# Fitting an antibody to a mixed polar and nonpolar surface

This site on an ATP-binding sugar transporter poses a problem of mixed chemistry. Acidic and basic side chains lie among nonpolar patches and exposed backbone, and a binder must cover the greasy parts without burying polar groups that have no partner. The binder here is an antibody Fv. All structures and binding outcomes below are computed, and none is measured.

Target sequence: MPLPLKKAVDSLFNRCGTIGNYQGRGVLFLLIEPDEVVGVGFVKAHTDTHFMKIRMSDAPDLAVGDTIETDAVTYRVHKEPVKDIHNLVWSVDVLCN

Starting Fv: VH: QVQLQESGPGLVKPSETLSLTCTVSGFSVSSYSLSWIRQPPGKGLEWIGYIFRGESRNFHSPLKSRVTISVDTSKNQFSLKLSSVTAADTAVYYCAKLPFGADLRSGSKSSRDYWGQGTLVTVSS VL: DIQMTQSPSSLSASVGDRVTITCRASENVEIYFAWYQQKQGKAPKLLLYALSYLADGVPSRFSGSGSGTDYTLTISSLQPEDFATYFCQHLYATPYTFGQGTKLEIK

Predicted starting complex, target first:
């Protein structure tokens, strides 16, 4: 992987991320709020479901059922994490506790 | 009004078990990771261990083999047991919520610390 | 375990001085880093978290920065109430170790 792309990823997380705890270790993550989802009248609110980006260097073995914890909220990995094409970032669906 | 308060015997004999309880008000012991920290008189701070949002979690600590940390959610308390104490375990013991997690995007306080007042435990014959 | 080494161990300074305290970590702890102030006979109090963010109620004369494994607390203009002991702490991985402390005394 080219060094400039990893450096750009690290810079984004350091500036814009949220600090949490993964298995006793500090991690940085980006939380993608589903605020652009226009509610269909019968669709349950997805207030407990969030999309999260986590650097693979912070959590190389991230798996379903793992938790990312903050002072306010515990996030649980809901579905199998998906890595990006550069193997730098996990994309995960999480449930909010 | 958030308050943490340590309680327990102030004097413990060598080789016995030091036992302290932290009583929490203003939030649930299940809401945050909570730590025990000690400070020998005139010396620095030493992190002992934690509970992780009301649950025991494995952690690495120099004292791990002698430490048990437990929680009683019905009383909103968490406790420290330190076995086989010696004079080196004489210290002020604190319970605390440390600044764990922060939202850097908001640029504001997403984390706050809370400490008990501390309780001196002396290990002496 | 990650070791946190503070320097200096003690420091004398006058009101109005710029004071710098350094903490060196044995490995890079990134932004998982905090500074505390402890006045004699009291529990520690958070000054800075996530490297450089001021805790609630902390005056803006306090600032924090880091480069590699070297982390710095700066007080831009020392006030009488800043006489205390200062501790760094990393929150990167257990054990969440503290530095040994820096005692700031009035000259």
């Amino acid at each position: 992987m080219p060094l400039p792309l990893k450096k750009a990823v690290d810079s984004l997380f350091n500036r814009c991320g949220t600090i949490g705890n993964y298995q006793g270790r500090g991690v940085l993550f980006l939380l993608i709020e589903p605020d652009e989802v226009v509610g269909v009248g019968f669709v349950k609110a997805h207030t407990d479901t969030h999309f999260m980006k986590i650097r693979m260097s912070d959590a190389p073995d991230l798996a379903v059922g793992d938790t990312i914890e903050t002072d306010a909220v515990t996030y649980r990995v809901h579905k199998e994490p998906v890595k990006d094409i550069h193997n730098l970032v996990w994309s995960v669906d999480v449930l909010c506790n | 009004q958030v308050q943490l308060q340590e309680s327990g015997p102030g004097l413990v004999k060598p080789s016995e078990t030091l036992s302290l309880t932290c009583t929490v008000s203003g939030f649930s012991v299940s809401s945050y990771s909570l730590s025990w920290i000690r400070q020998p008189p005139g010396k620095g701070l030493e992190w002992i261990g934690y509970i992780f949002r009301g649950e025991s979690r494995n952690f690495h600590s120099p004292l791990k083999s002698r430490v048990t940390i437990s929680v009683d959610t019905s009383k909103n308390q968490f406790s420290l047991k330190l076995s086989s104490v010696t004079a080196a375990d004489t210290a002020v013991y604190y319970c605390a919520k440390l600044p764990f997690g922060a939202d850097l995007r908001s640029g504001s306080k997403s984390s706050r610390d809370y400490w008990g007042q501390g309780t001196l435990v002396t290990v002496s014959s | 375990d990650i070791q946190m080494t503070q320097s200096p161990s003690s420091l004398s300074a006058s009101v109005g001085d710029r004071v710098t305290i350094t903490c060196r970590a044995s490995e890079n702890v990134e932004i998982y880093f905090a500074w505390y102030q402890q006045k004699q006979g009291k529990a520690p109090k958070l000054l800075l978290y996530a490297l450089s963010y001021l805790a609630d109620g902390v005056p803006s004369r306090f600032s924090g920065s880091g480069s590699g494994t070297d982390y710095t607390l700066t007080i831009s203009s020392l006030q009488p109430e800043d006489f205390a002991t200062y501790f760094c702490q990393h929150l990167y991985a257990t054990p969440y170790t503290f530095g040994q402390g820096t005692k700031l005394e009035i000259k």

Heavy- and light-chain residues carry the prefixes H: and L:, and target residues carry none. Numbering is sequential along each chain, not by an antibody scheme. Each design is made from and compared with the template, the best design so far.

## 1. What does L:I31L do in CDR-L1?

The prediction is about level, and the template stays. Isoleucine rests against Ile19 and Leu28, while its isomer leucine keeps Leu28 and trades Ile19 for Asn14.

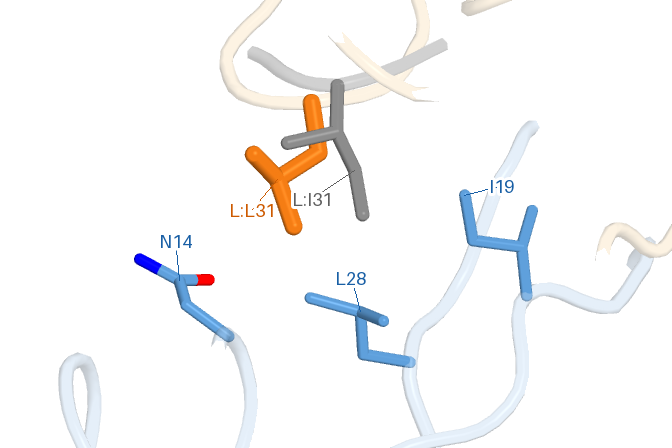
L:I31L beside Asn14, Ile19 and Leu28, with the old side chain gray, the new one orange and target residues blue. Dashes in these pictures mark polar contacts in a single prediction; some don't hold up in repeat predictions, and the text doesn't count them.

## 2. How does H:R105L fare in CDR-H3?

It is predicted to diminish binding and is dropped. Arginine lies against Cys16, but the leucine design cannot be placed reliably. Arginine's reach or solvent-friendly tip may matter.

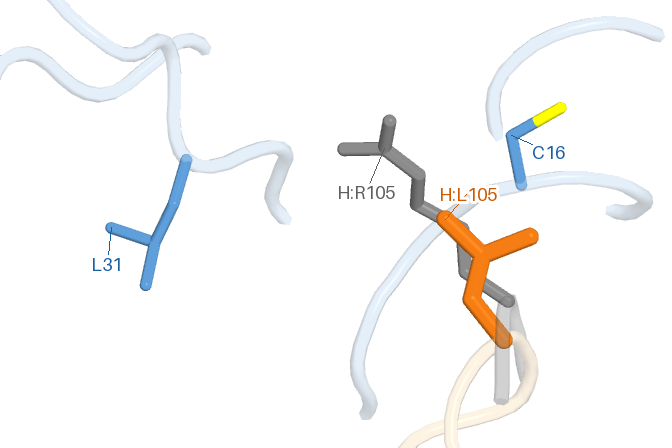
H:R105L with the target's Cys16 and Leu31.

## 3. What follows from H:A102V + L:I31V?

The pair comes out ahead in the prediction and becomes the template. H:Val102, in CDR-H3, keeps the backbone hydrogen bond to Ile19, and L:Val31 still touches Ile19 and Leu28. Nearby, L:Glu30 gains packing and a hydrogen bond with Asn14, though it also nears the like-charged Asp10. Neither valine can be credited alone.

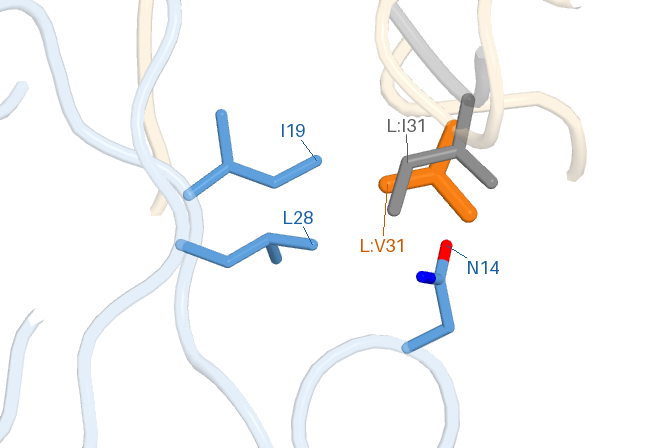
L:I31V with Asn14, Ile19 and Leu28.

## 4. What is the effect of H:S111R in CDR-H3?

The modelled interaction gets weaker, so serine stays. Its hydroxyl hydrogen-bonds to Asp71, whereas arginine finds no lasting partner. H:Arg53 also loses contact with Glu69, and L:Tyr96 with Gly24. Despite its complementary charge, arginine is probably too long here.

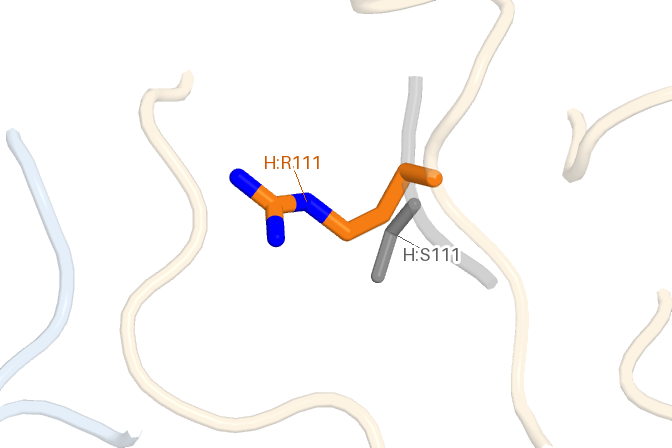
H:S111R, with the old binder laid onto the new pose and no target residue close enough to draw.

## 5. How does H:F52D + L:V31N compare?

It is far inferior by the score and is discarded. H:Phe52, in CDR-H2, rests on Asn21 in the template, and L:Val31 on Ile19 and Leu28. The new pose is too uncertain to read. Aspartate near Glu69 could be repelled, but the asparagine may share the blame.

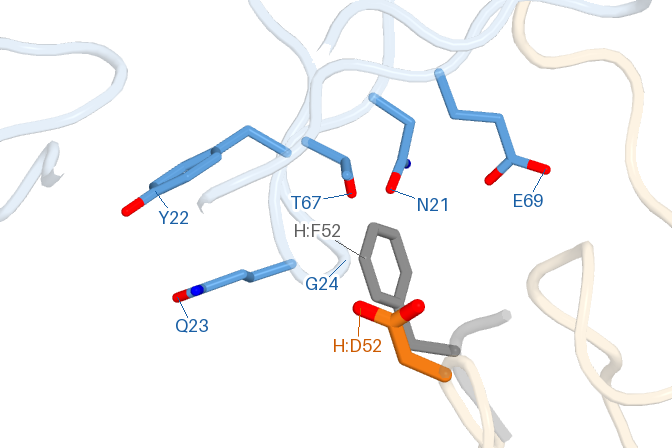
H:F52D laid onto the earlier pose, near Asn21, Gly24 and Glu69.

## 6. What happens with H:R53I + H:F100P?

This design comes out far behind in the prediction and is not kept. In the template, H:Arg53 of CDR-H2 contacts Glu69 and H:Phe100 of CDR-H3 contacts Asn21. No dependable pose emerges afterward. Isoleucine lacks arginine's hydrogen-bonding tip, and proline constrains the loop and removes a backbone NH, so either could be responsible.

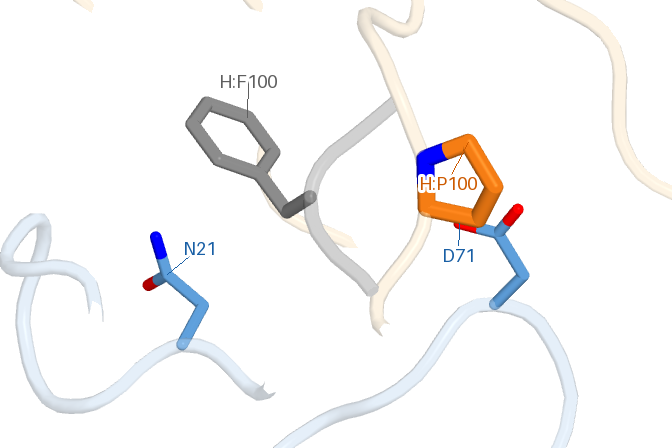
H:F100P laid onto the earlier pose, with Asn21 and Asp71.

## 7. Does H:L98N matter in CDR-H3?

It is computed to be unfavorable, and leucine remains. Leucine has no persistent target contact, and asparagine only grazes Asp71. H:Phe100 and H:Gly101 even gain backbone hydrogen bonds, to Asp71 and Ile19, so the contacts do not explain the loss. Leucine may support the loop from within.

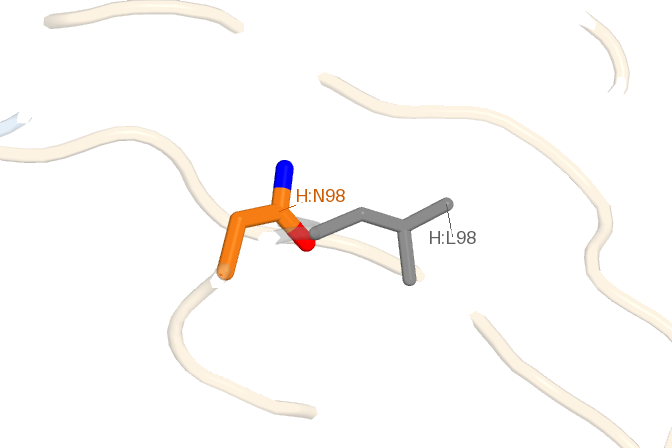
H:L98N, with no target residue close enough to draw.

## 8. What does L:Y96H do in CDR-L3?

The design is inferior by the score, so tyrosine stays. Both rings hydrogen-bond to the Gly24 backbone, and histidine brings added contacts elsewhere, including L:Thr94 against Gly24. These changes leave the result unexplained, although the larger ring may fill the space better.

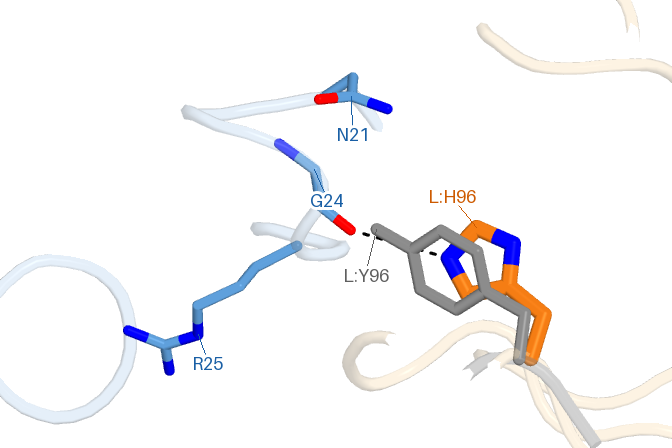
L:Y96H with Asn21, Gly24 and Arg25.

## 9. How does L:Y32F fare in CDR-L1?

It is predicted to boost binding and enters the template. The ring still covers Ile19, Gly26, Val27 and Leu28, but the hydrogen bond to the Leu28 backbone goes. L:Thr94 gains a backbone bond with Gly24 and H:Leu104 meets Asn14, while H:Arg53 leaves Glu69. The hydroxyl may cost more to bury than its bond repays.

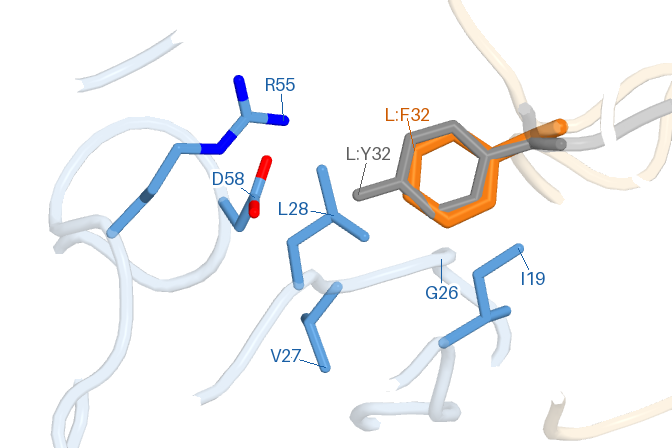
L:Y32F with Ile19, Gly26, Val27, Leu28, Arg55 and Asp58.

## 10. What follows from H:F100N?

The modelled interaction gets stronger, and asparagine is carried forward. Phenylalanine's packing against Asn21 disappears, as does the salt bridge from H:Lys97 to Asp71. The backbone-to-backbone bond with Asp71 persists, and the main chain of H:Asn100 makes a further hydrogen bond to that residue. Backbone geometry seems to count for more here than an aromatic ring.

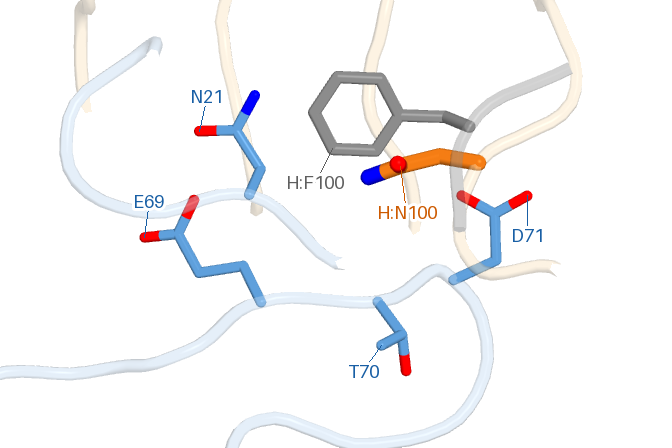
H:F100N with Asn21, Glu69, Thr70 and Asp71.

## 11. What is the effect of H:R57K in CDR-H2?

The score is essentially unchanged, and arginine is retained. It forms a salt bridge with Glu69, while lysine holds no regular contact. That bridge apparently adds little, at least while the positive charge remains.

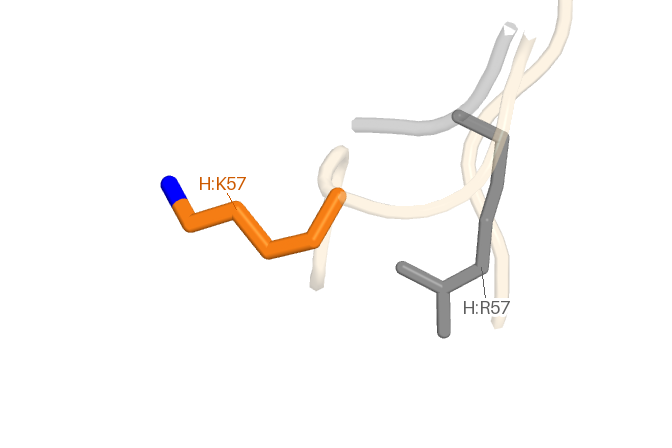
H:R57K, with the old binder laid onto the new pose and no target residue close enough to draw.

## 12. How does H:R57N + L:T94N compare?

The pair comes out behind in the prediction and is set aside. The Glu69 salt bridge goes again. In CDR-L3, threonine's packing and backbone bond with Gly24 shrink to a glancing touch. Since design 11 tolerates losing the bridge, suspicion falls on L:Asn94, but removing the charge at H:57 could also contribute.

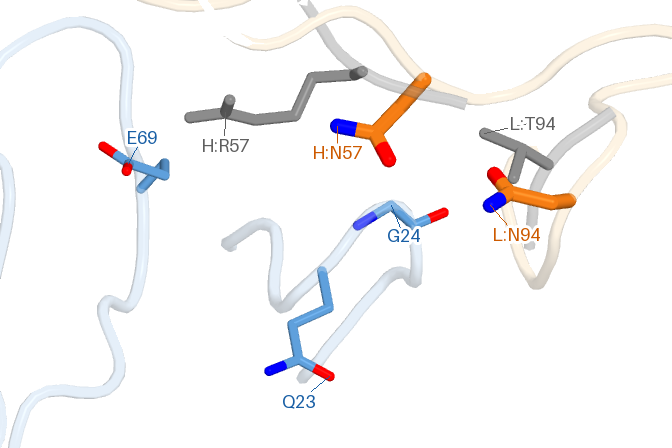
L:T94N + H:R57N with Gln23, Gly24 and Glu69.

## 13. What happens with H:R53P + H:G101S?

Together they are predicted to diminish binding, and neither is kept. Arginine hydrogen-bonds to Thr74 and the Asp71 backbone, whereas proline merely brushes Glu69. In CDR-H3, glycine hardly meets Ile19 and Thr70, while serine bonds to the Ile19 backbone and presses against Thr70 and Asp71. Losing arginine's bonds plausibly outweighs those gains, though serine could also strain the loop.

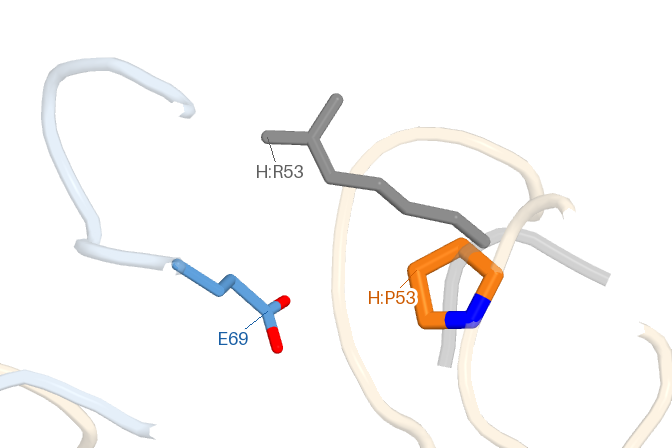
H:R53P near Glu69, with the old binder laid onto the new pose.

## 14. What does H:F52V do?

The prediction hardly moves, so phenylalanine stays. Both side chains lie against Glu69, and H:Gly101 picks up a backbone bond with Ile19. A smaller nonpolar group appears sufficient here.

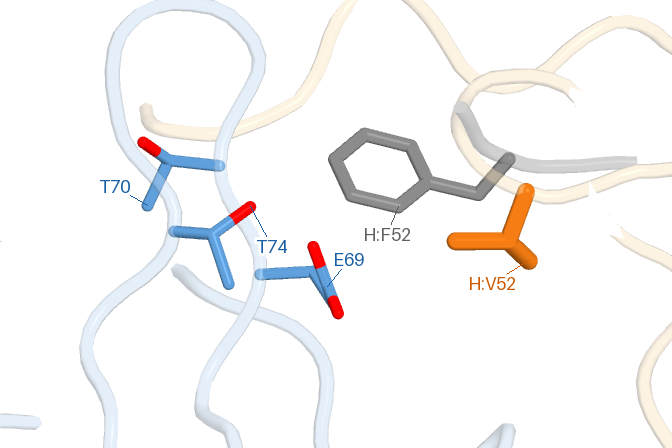
H:F52V with Glu69, Thr70 and Thr74.

## 15. How does L:F32Y + L:L91I fare?

The combination is computed to be unfavorable, leaving the template unchanged. Tyrosine keeps the ring contacts and hydrogen-bonds to Arg55, Asp58 and the Leu28 backbone, but H:Val102 stops packing against Ile19. At L:91 in CDR-L3, leucine and isoleucine both just skim Gly26. The result echoes design 9's preference for phenylalanine, though isoleucine may play a part.

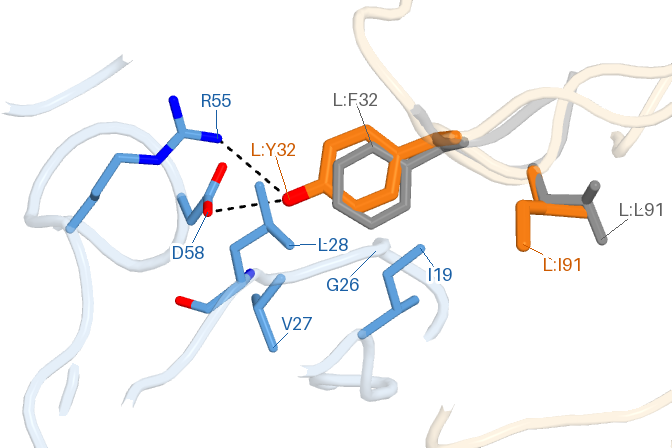
L:F32Y + L:L91I with Ile19, Gly26, Leu28, Arg55 and Asp58.

## 16. What follows from H:P99L + L:Y92R?

This design is superior by the score and becomes the template. In CDR-L3, arginine keeps tyrosine's backbone pairing with Gly26, adds a hydrogen bond to that backbone and forms a salt bridge with Asp58, despite the positive Arg25 and Arg55 nearby. In CDR-H3, leucine touches Asp71 as lightly as proline does. Elsewhere, H:Lys97 regains Asp71 and L:Ala93 meets Arg25. Arginine offers the more visible explanation, but removing proline may also relax its loop.

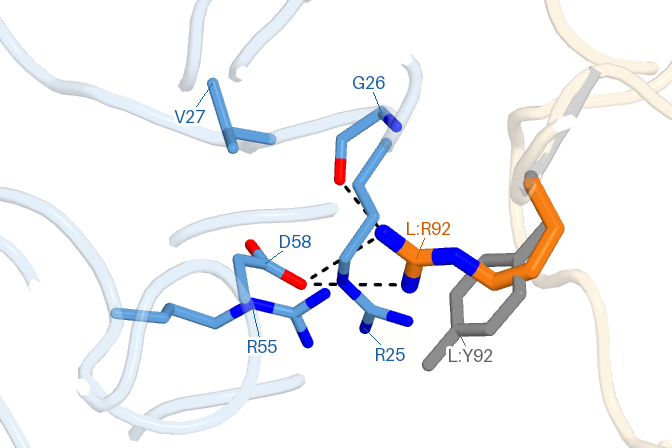
L:Y92R with Arg25, Gly26, Arg55 and Asp58.

## 17. What is the effect of L:V31Q?

The modelled interaction is about as strong as before, and valine stays. It touches Asn14, Ile19 and Leu28, while glutamine keeps only Asn14. The nonpolar contacts from this position seem dispensable.

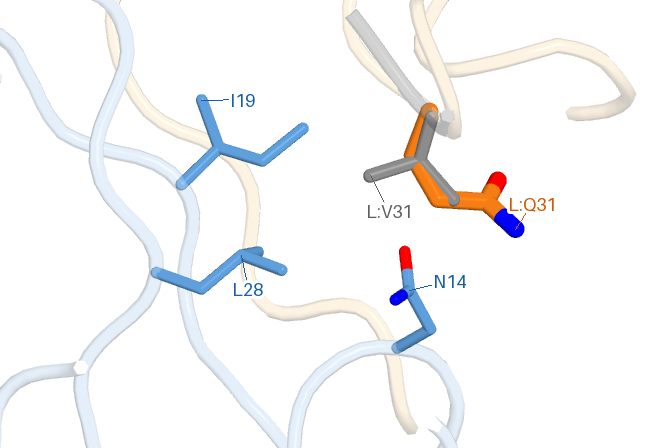
L:V31Q with Asn14, Ile19 and Leu28.

## What the predictions favor

The best design overall is design 16, which carries H:P99L + H:F100N + H:A102V + L:I31V + L:Y32F + L:Y92R. It comes out far ahead of the start in the prediction, with a confidently modelled interface.

Final Fv: VH: QVQLQESGPGLVKPSETLSLTCTVSGFSVSSYSLSWIRQPPGKGLEWIGYIFRGESRNFHSPLKSRVTISVDTSKNQFSLKLSSVTAADTAVYYCAKLLNGVDLRSGSKSSRDYWGQGTLVTVSS VL: DIQMTQSPSSLSASVGDRVTITCRASENVEVFFAWYQQKQGKAPKLLLYALSYLADGVPSRFSGSGSGTDYTLTISSLQPEDFATYFCQHLRATPYTFGQGTKLEIK

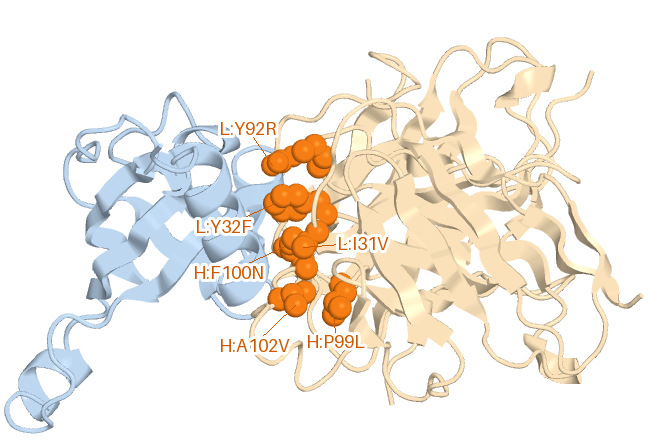
The final complex, with the target pale blue, the binder pale orange and side chains that differ from the start as orange spheres.

The predictions favor nonpolar cover over Ile19 and Leu28, with phenylalanine at L:32 and valine at H:102, the latter tested only in a pair. H:Leu104 extends the cover toward Asn14 and Gly17. Backbone hydrogen bonds run through the interface, joining CDR-H3 to Gly17, Ile19 and Asp71, and CDR-L3 to Gly24 and Gly26.

Around Asp71, the favored arrangement is asparagine at H:100, serine rather than arginine at H:111, and H:Arg53 reaching the target backbone and Thr74. Across the site, arginine at L:92 pairs with Asp58, though it too is never tested alone. L:31 tolerates varied side chains, H:52 accepts valine, and H:57 accepts lysine.

The predictions discourage replacing H:Leu98, H:Arg105 or L:Tyr96 with the residues tried, and putting a hydroxyl on the L:32 ring. With less certainty, because these come in pairs, they argue against an acid at H:52, proline at H:100, and giving up H:Arg53 or L:Thr94. An added hydrogen bond or salt bridge is not, by itself, a dependable sign of stronger predicted binding.